Shaping a minibinder for a viral nucleotide modification associated protein

The starting design is a 64-residue minibinder with three helices, set against a largely helical face of a nucleotide modification associated domain-containing protein from a prokaryotic dsDNA virus. Every structure and outcome here is computed, and none reflects a measured affinity.

Target sequence: MKHDHMIELMSDIMTEIMDTHRKGQKEYAMDEDNVFANFERIAEQTGFDKKMILWIYFMKHVDGIASYLRGHQSQREDVRGRLTDAMVYLSILWGMIDSEDMKYPNKSKYYYNRLKGETSNGIRETR

Starting binder: MDFFFFFYYSSQKNYVRKIFRPQSQSDERIKKALKIFIDFYKSEGYEDSDFFKGLEELYKELLQ

Structure prediction before any mutation:
């Protein structure tokens, strides 16, 4: 695959991630704006940090991808669905880290440097 | 993935224990958490997951 083709594919992948996340949000009629609500609810019930809850739920997709790589060729579902779901979870995890870094900006050189770069996450806008 | 692939297979049971055992939480809270995660994996149809099997083994161990 050529580099320019891969760049075009990455654009399509980003669209798929956003669409998959949007569909998941619409299924939660009770909490329209809190992306972390499900993880926070389980975190309260279990006493675990919400990032650990997300990681545990993410592991099911890692197992599915690993199973595909082991040669489970009779899979009924396309592995790209697993890849998309995994990337949505990692995107939410990024958002959790950014949300925490907003409270303590001096602890995260990466977050601070990104705010000075091209785009801001979590601080910049009317979110 | 090569490095994680080998550790994934050889240490899934130990990885689950490392997540849950060094917690300062009581066995009762750990059992409740495991039940929630086990039920989630079952509802999604992932009972053949190696991570799920690790969750089940630890849960059964804590039930005595």
């Amino acid at each position: 695959m050529k580099h320019d083709h891969m760049i075009e594919l990455m654009s399509d992948i980003m669209t798929e991630i956003m669409d998959t996340h949007r569909k998941g949000q619409k299924e939660y009629a009770m909490d329209e704006d809190n992306v972390f609500a499900n993880f926070e609810r389980i975190a309260e019930q279990t006493g675990f940090d919400k990032k650990m809850i997300l990681w545990i739920y993410f592991m099911k997709h890692v197992d599915g991808i690993a199973s595909y790589l082991r040669g489970h060729q009779s899979q009924r579902e396309d592995v790209r669905g697993r890849l998309t779901d995994a990337m949505v979870y990692l995107s939410i995890l990024w958002g959790m880290i950014d949300s925490e870094d907003m409270k303590y900006p001096n602890k995260s050189k990466y977050y601070y440097n990104r705010l000075k770069g091209e785009t801001s996450n979590g601080i910049r806008e009317t979110r | 993935m090569d490095f994680f692939f080998f550790f994934y297979y050889s240490s899934q049971k130990n990885y689950v224990r490392k997540i849950f055992r060094p917690q300062s939480q009581s066995d009762e809270r750990i059992k409740k958490a495991l039940k929630i995660f086990i039920d989630f994996y079952k509802s999604e149809g992932y009972e053949d997951s190696d991570f799920f099997k690790g969750l089940e083994e630890l849960y059964k161990e804590l039930l005595q």

The binder's first helix reaches the target's Phe48 and Trp55. Its second lies along the target's Ile42, Thr46, Ile53, Ile56, Tyr57 and Lys60, while its loops and third helix meet the target's Met59, Asp63, Arg70 and Arg82. Each mutant is made from the best design so far, the incumbent, and compared with it.

What happens when the binder takes F5E, E44R and S49K together?

Result: The mutant is predicted to bind worse and has no reliable pose. In the incumbent, loop residue Phe5 rests on the target's Arg70, Glu44 in helix 2 forms a salt bridge with the target's Lys60, and loop residue Ser49 hydrogen-bonds to the target's Asp63. Arginine beside Lys60 could be repelled, but the three effects cannot be separated.

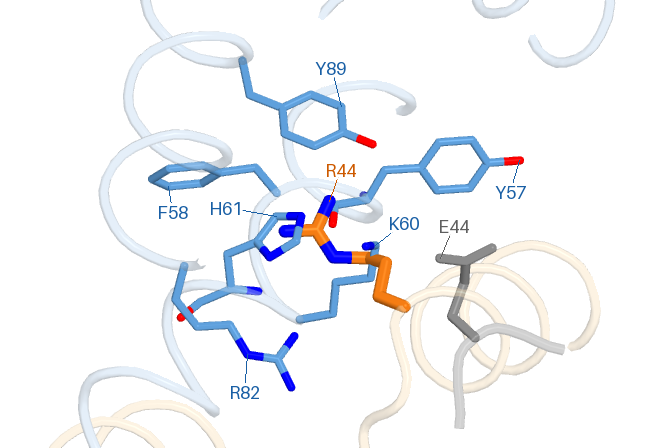
E44R near the target's Tyr57, Lys60 and Arg82, with the mutant laid onto the earlier pose; in close-ups the old side chain is gray, the new one orange and the target blue. These views use one predicted model apiece and draw its polar contacts as dashes; the text counts only contacts that most of the models share.

What does F37Y, an added hydroxyl in helix 2, do?

Result: It is predicted to diminish binding. The binder's Phe37 sits against the target's Ile53, Ile56 and Tyr57, and with tyrosine the model cannot place the binder convincingly. This greasy patch may offer a hydroxyl little to replace the water it gives up.

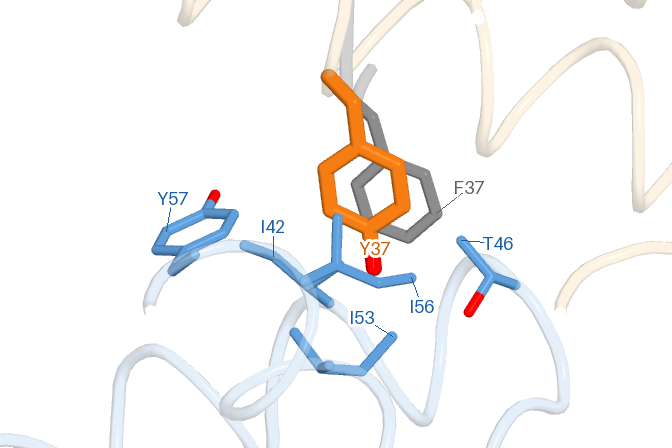
F37Y with the target's Ile53, Ile56 and Tyr57.

How does F37L fare at the same position?

Result: Leucine comes out behind in the prediction, leaving the pose uncertain. It is hydrophobic, but smaller than phenylalanine and not flat. Together with the tyrosine mutant, this suggests that the patch favors both the shape and the nonpolar character of a phenyl ring.

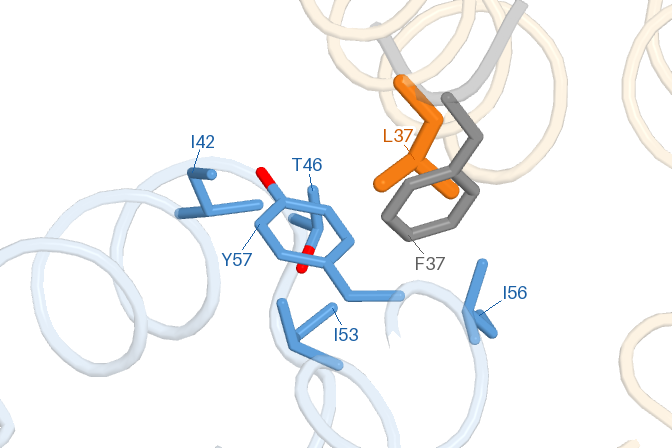
F37L with the target's Ile42, Thr46, Ile53, Ile56 and Tyr57.

What follows from shortening a loop side chain with Q25N?

Result: Predicted binding is about the same, and the starting design remains the incumbent. The binder's Gln25 hydrogen-bonds to the backbone of the target's Gly47 and leans on its Phe48, whereas Asn25 makes no lasting contact. Elsewhere, the binder's Phe5 picks up the target's Leu69, and its Phe20 the target's Ile56. The glutamine's contacts seem dispensable, or these offset them.

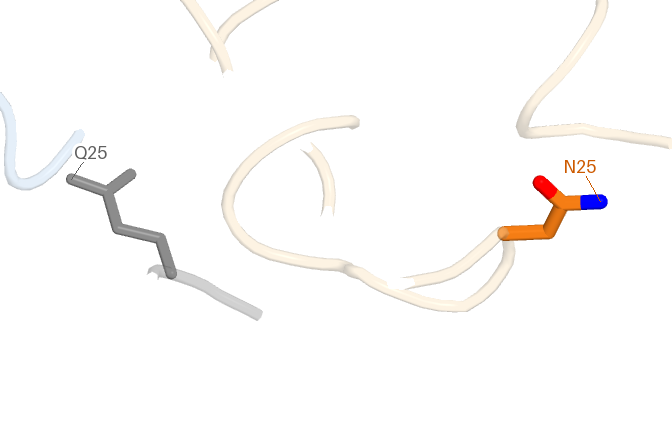
Q25N, with the old binder laid onto the new pose and no target residue close enough to draw.

How do P22S, R29Q and A33S perform as a set?

Result: They bring a predicted gain, and all three are carried forward. Position 22, in helix 1, has no steady hold on the target before or after. In helix 2, Arg29 only grazes the target's residues 44 to 47, Gln29 keeps no regular contact, and Ser33 rests on the target's Thr46 as alanine did. The binder's Gln12 gains a hydrogen bond to the target's Asp63, while its Glu44 loses the bridge to Lys60. Removing a proline might ease the helix, but the contacts do not explain the gain or single out a mutation.

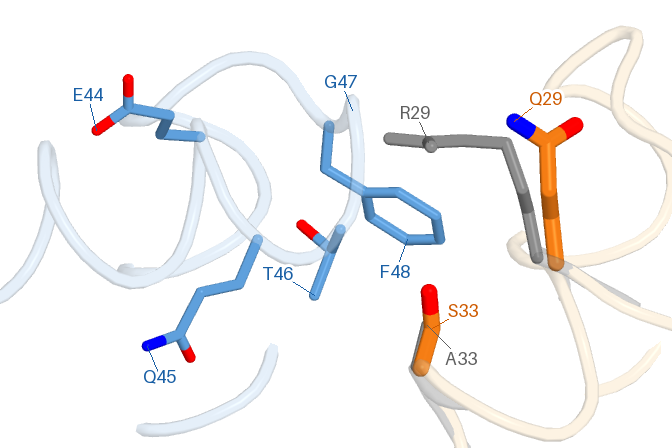
A33S and R29Q beside the target's Glu44, Gln45, Thr46, Gly47 and Phe48.

What is the effect of combining Q25M, F37H and F40M?

Result: The combination is a predicted loss. The binder's Met25 trades a hydrogen bond to the backbone of the target's Thr46 for packing on Phe48. His37 touches the target's Ile56 and Tyr57, hydrogen-bonding to the latter, but gives up the contacts Phe37 makes with Ile42, Thr46 and Ile53. Met40 keeps the target's Tyr57 and loses Lys60. Despite some new packing elsewhere, thinner coverage by helix 2 is a plausible cause, though no mutation is isolated.

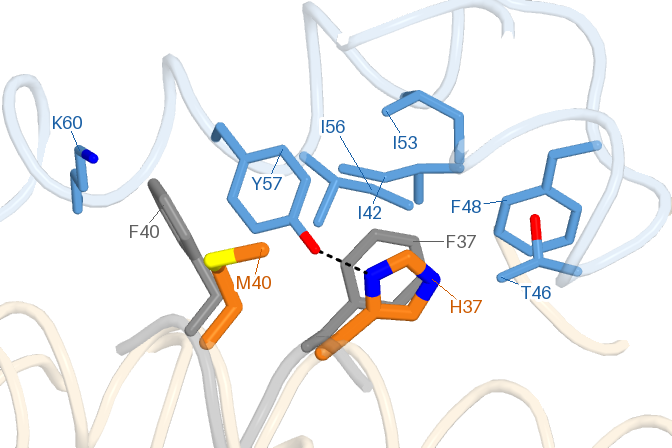
F37H and F40M among the target's Ile42, Thr46, Ile53, Ile56, Tyr57 and Lys60.

Where do Y8W, F40M and Y41V leave the design?

Result: It comes out far behind in the prediction, with no dependable pose. The incumbent's loop residue Tyr8 hydrogen-bonds to the target's Asp63 and lies on Ala66 and Arg70. In helix 2, Phe40 covers the target's Tyr57 and Lys60, and Tyr41 packs on Lys60 and hydrogen-bonds to the backbone of Ile56 and Lys60. Valine has neither that reach nor a hydroxyl, although the other mutations may contribute too.

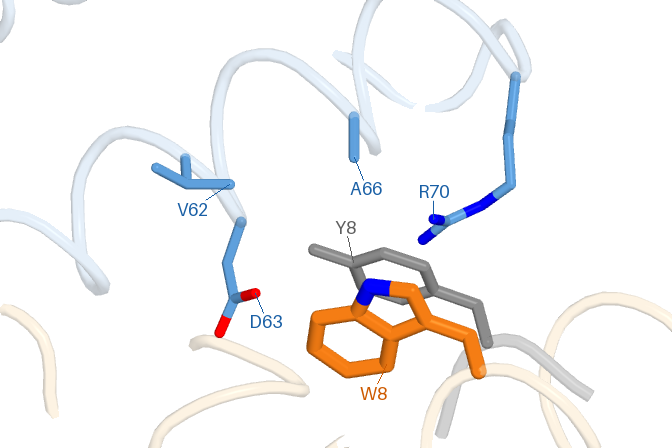
Y8W near the target's Asp63, Ala66 and Arg70, with the mutant laid onto the earlier pose.

What happens when Y46F removes a hydroxyl from a binder loop?

Result: The prediction is essentially level, so the incumbent stays. Either ring lies against the target's Lys60, His61 and Arg82. Aromatic rings can pack well on long basic side chains, and the hydroxyl appears to add little here.

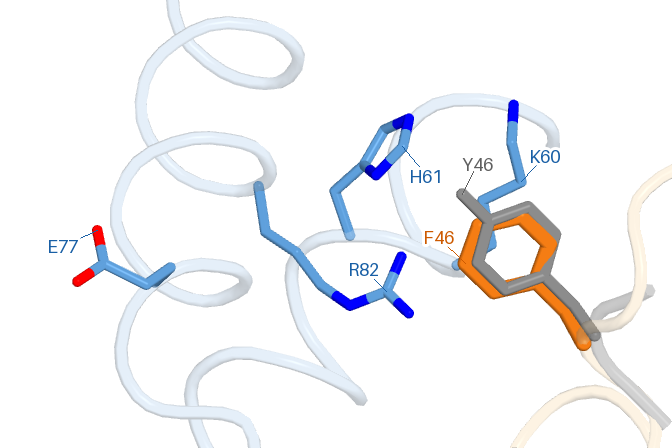
Y46F with the target's Lys60, His61, Glu77 and Arg82.

How does F40H, a polar ring in helix 2, compare?

Result: It is predicted to boost binding and becomes the incumbent. Phe40 simply packs on the target's Tyr57 and Lys60. His40 keeps the Tyr57 contact and hydrogen-bonds to Lys60, and the binder's Glu44 regains its salt bridge to that lysine. Histidine probably suits this spot because it offers a flat face to the tyrosine and an accepting nitrogen to the lysine.

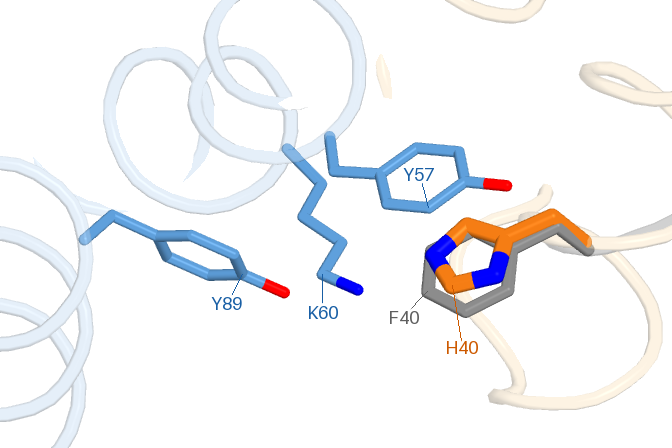
F40H with the target's Tyr57, Lys60 and Tyr89.

What does M1G do at the binder's N-terminus?

Result: Predicted binding hardly moves, and the mutation is not kept. Neither methionine nor glycine stays in touch with the target, so this side chain likely matters little to the interface.

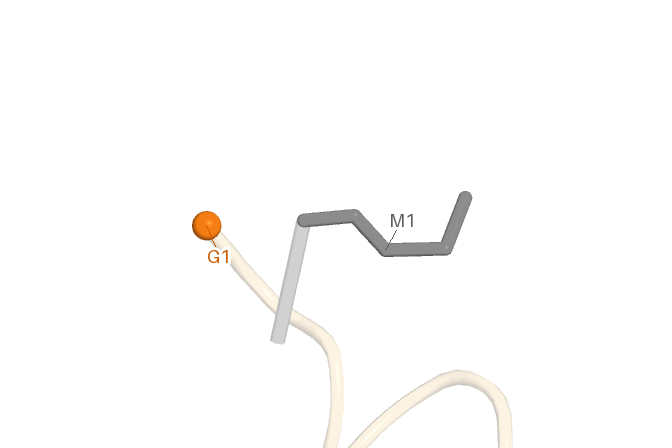
M1G, with no target residue near enough to draw.

What comes of F20V, a smaller hydrophobic residue in helix 1?

Result: This mutant comes out ahead in the prediction and takes over as incumbent. Phe20 touches the target's Phe48 and Ile56, while Val20 touches only Phe48. The binder's Gln23 now packs on the target's Met52 and hydrogen-bonds to the backbone of Asp49, and its Ser33 reaches Phe48. Meanwhile the binder's Phe5 and Tyr8 let go of the target's Arg70 and Asp63, respectively. Less bulk may let neighboring residues settle closer around the target's Phe48 loop.

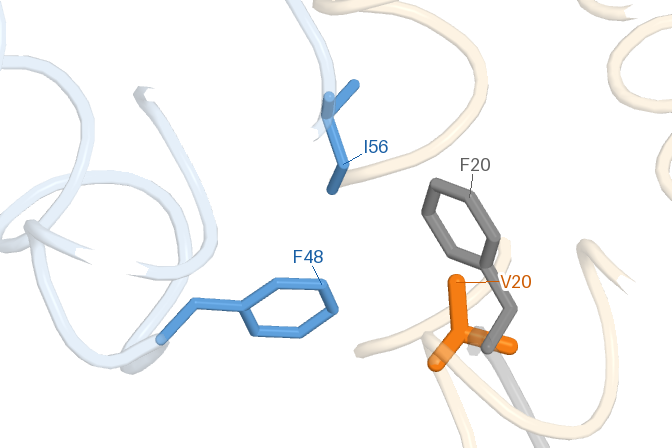
F20V with the target's Phe48 and Ile56.

How does the design respond to E44N in helix 2?

Result: The predicted loss is large, and no trustworthy pose remains. The binder's Glu44 pairs with the target's Lys60, and asparagine is both shorter and uncharged. The charge pair seems important in this incumbent, though an earlier mutant that kept the glutamate advanced without the bridge.

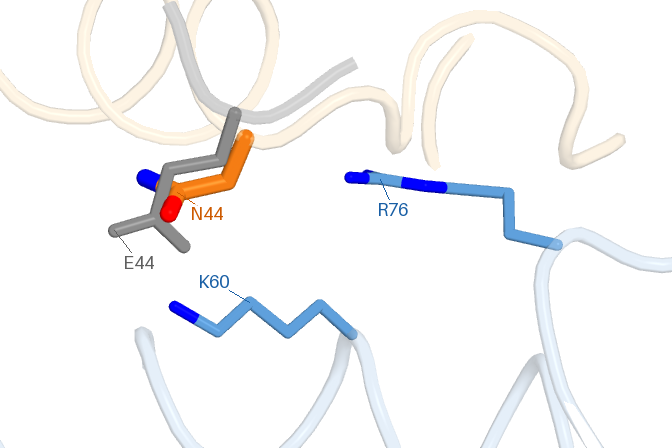
E44N near the target's Lys60 and Arg76, with the mutant laid onto the earlier pose.

What do I19M, V20F and Y41Q do together?

Result: They are predicted to diminish binding sharply, and the binder's placement becomes uncertain. In the incumbent, Ile19 of helix 1 packs on the target's Met52 and Ile56, Val20 meets its Phe48, and Tyr41 bonds to its backbone. V20F undoes an earlier predicted gain, and glutamine lacks tyrosine's ring and reach, but each mutation's share is unknown.

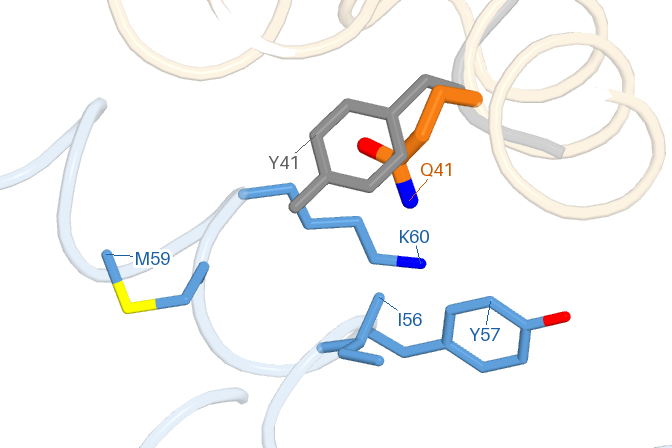
Y41Q near the target's Ile56, Tyr57, Met59 and Lys60, with the mutant laid onto the earlier pose.

And what of I19W alone?

Result: The mutant is predicted to bind far worse, with no credible pose. The binder's compact Ile19 fits against the target's Met52 and Ile56. Tryptophan is also hydrophobic, but its double ring probably needs more room than this site has.

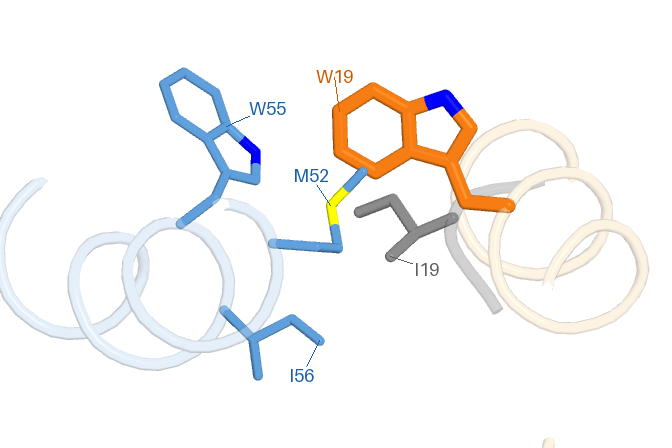
I19W near the target's Met52, Trp55 and Ile56, with the mutant laid onto the earlier pose.

How does a mutant carrying S22Y, D48N and F51M compare?

Result: It falls far behind in the prediction. The binder's Ser22 and loop residue Asp48 only brush the target's Met52 and Gln75, respectively, and their replacements make no steady contact. In helix 3, Met51 keeps Phe51's packing on the target's Ile56 and Met59 and its backbone hydrogen bond to Asp63. Elsewhere hydrogen bonds are gained, but the binder's Tyr15 leaves the target's Met59, its Gln23 loses the bond to Asp49, and its Tyr46 swaps packing on Arg82 for a hydrogen bond. These mixed shifts do not account for so large a drop.

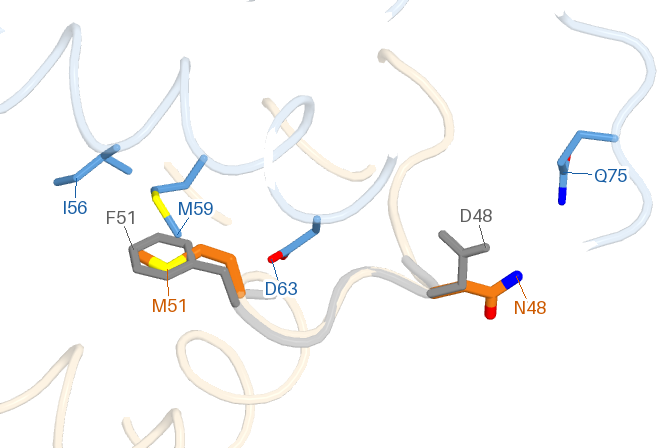
F51M and D48N with the target's Ile56, Met59, Asp63 and Gln75.

What is the outcome of S33D, I36P and D50H?

Result: A large predicted loss follows, and the pose is unresolved. In the incumbent's helix 2, Ser33 sits on the target's Thr46 and Phe48, and Ile36 on its Ile42. Asp50 in helix 3 forms a salt bridge with the target's Arg70 and a backbone hydrogen bond to Asp63, despite the nearby like charge. A buried aspartate, a helix-breaking proline or the missing bridge could each be responsible.

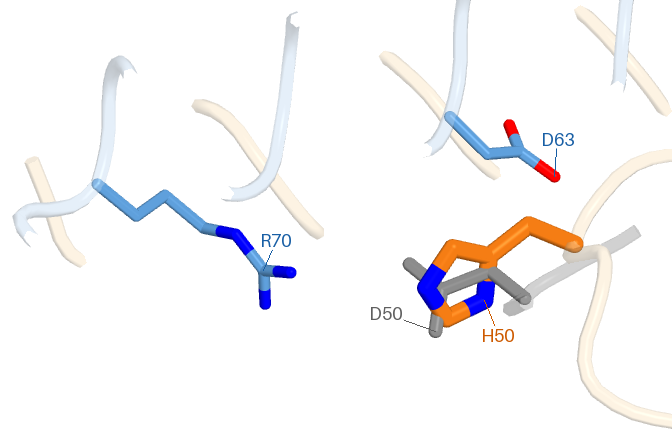
D50H near the target's Asp63 and Arg70, with the mutant laid onto the earlier pose.

The best design overall carries F20V, P22S, R29Q, A33S and F40H. It is predicted to bind far better than the start, and its interface is modelled with confidence.

Final binder: MDFFFFFYYSSQKNYVRKIVRSQSQSDEQIKKSLKIFIDHYKSEGYEDSDFFKGLEELYKELLQ

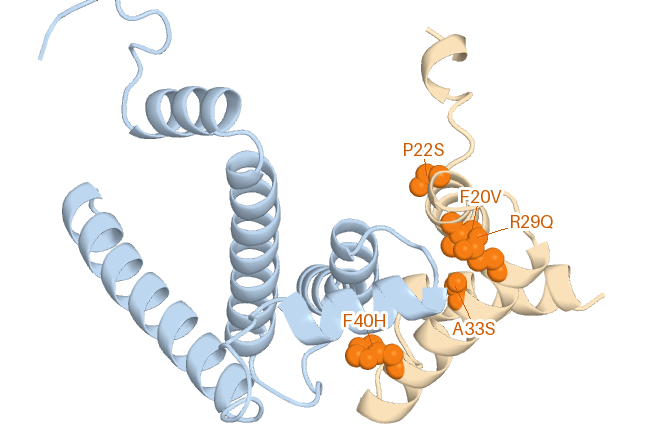
The whole final complex, with the target pale blue, the binder pale orange and the side chains that differ from the start as orange spheres.

What does this target want from a binder? On its hydrophobic patch, the predictions favor well-fitted side chains: Phe37 against the target's Ile53, Ile56 and Tyr57, Ile19 against its Met52 and Ile56, and a small Val20 beside its Phe48. Around the target's Lys60 they favor polar partners, with the binder's His40 forming a hydrogen bond and Glu44 supplying a negative charge. Tyrosine or phenylalanine serves at binder position 46.

The binder's Tyr41, bonded to the target's backbone, and its Ser49, Asp50 and Phe51, near the target's Asp63, also look worth keeping, though they were changed only in combinations. The predictions argue against replacing the phenyl ring at 37, putting bulky rings at 19 or 20, or removing the acid at 44, and a proline within helix 2 is suspect.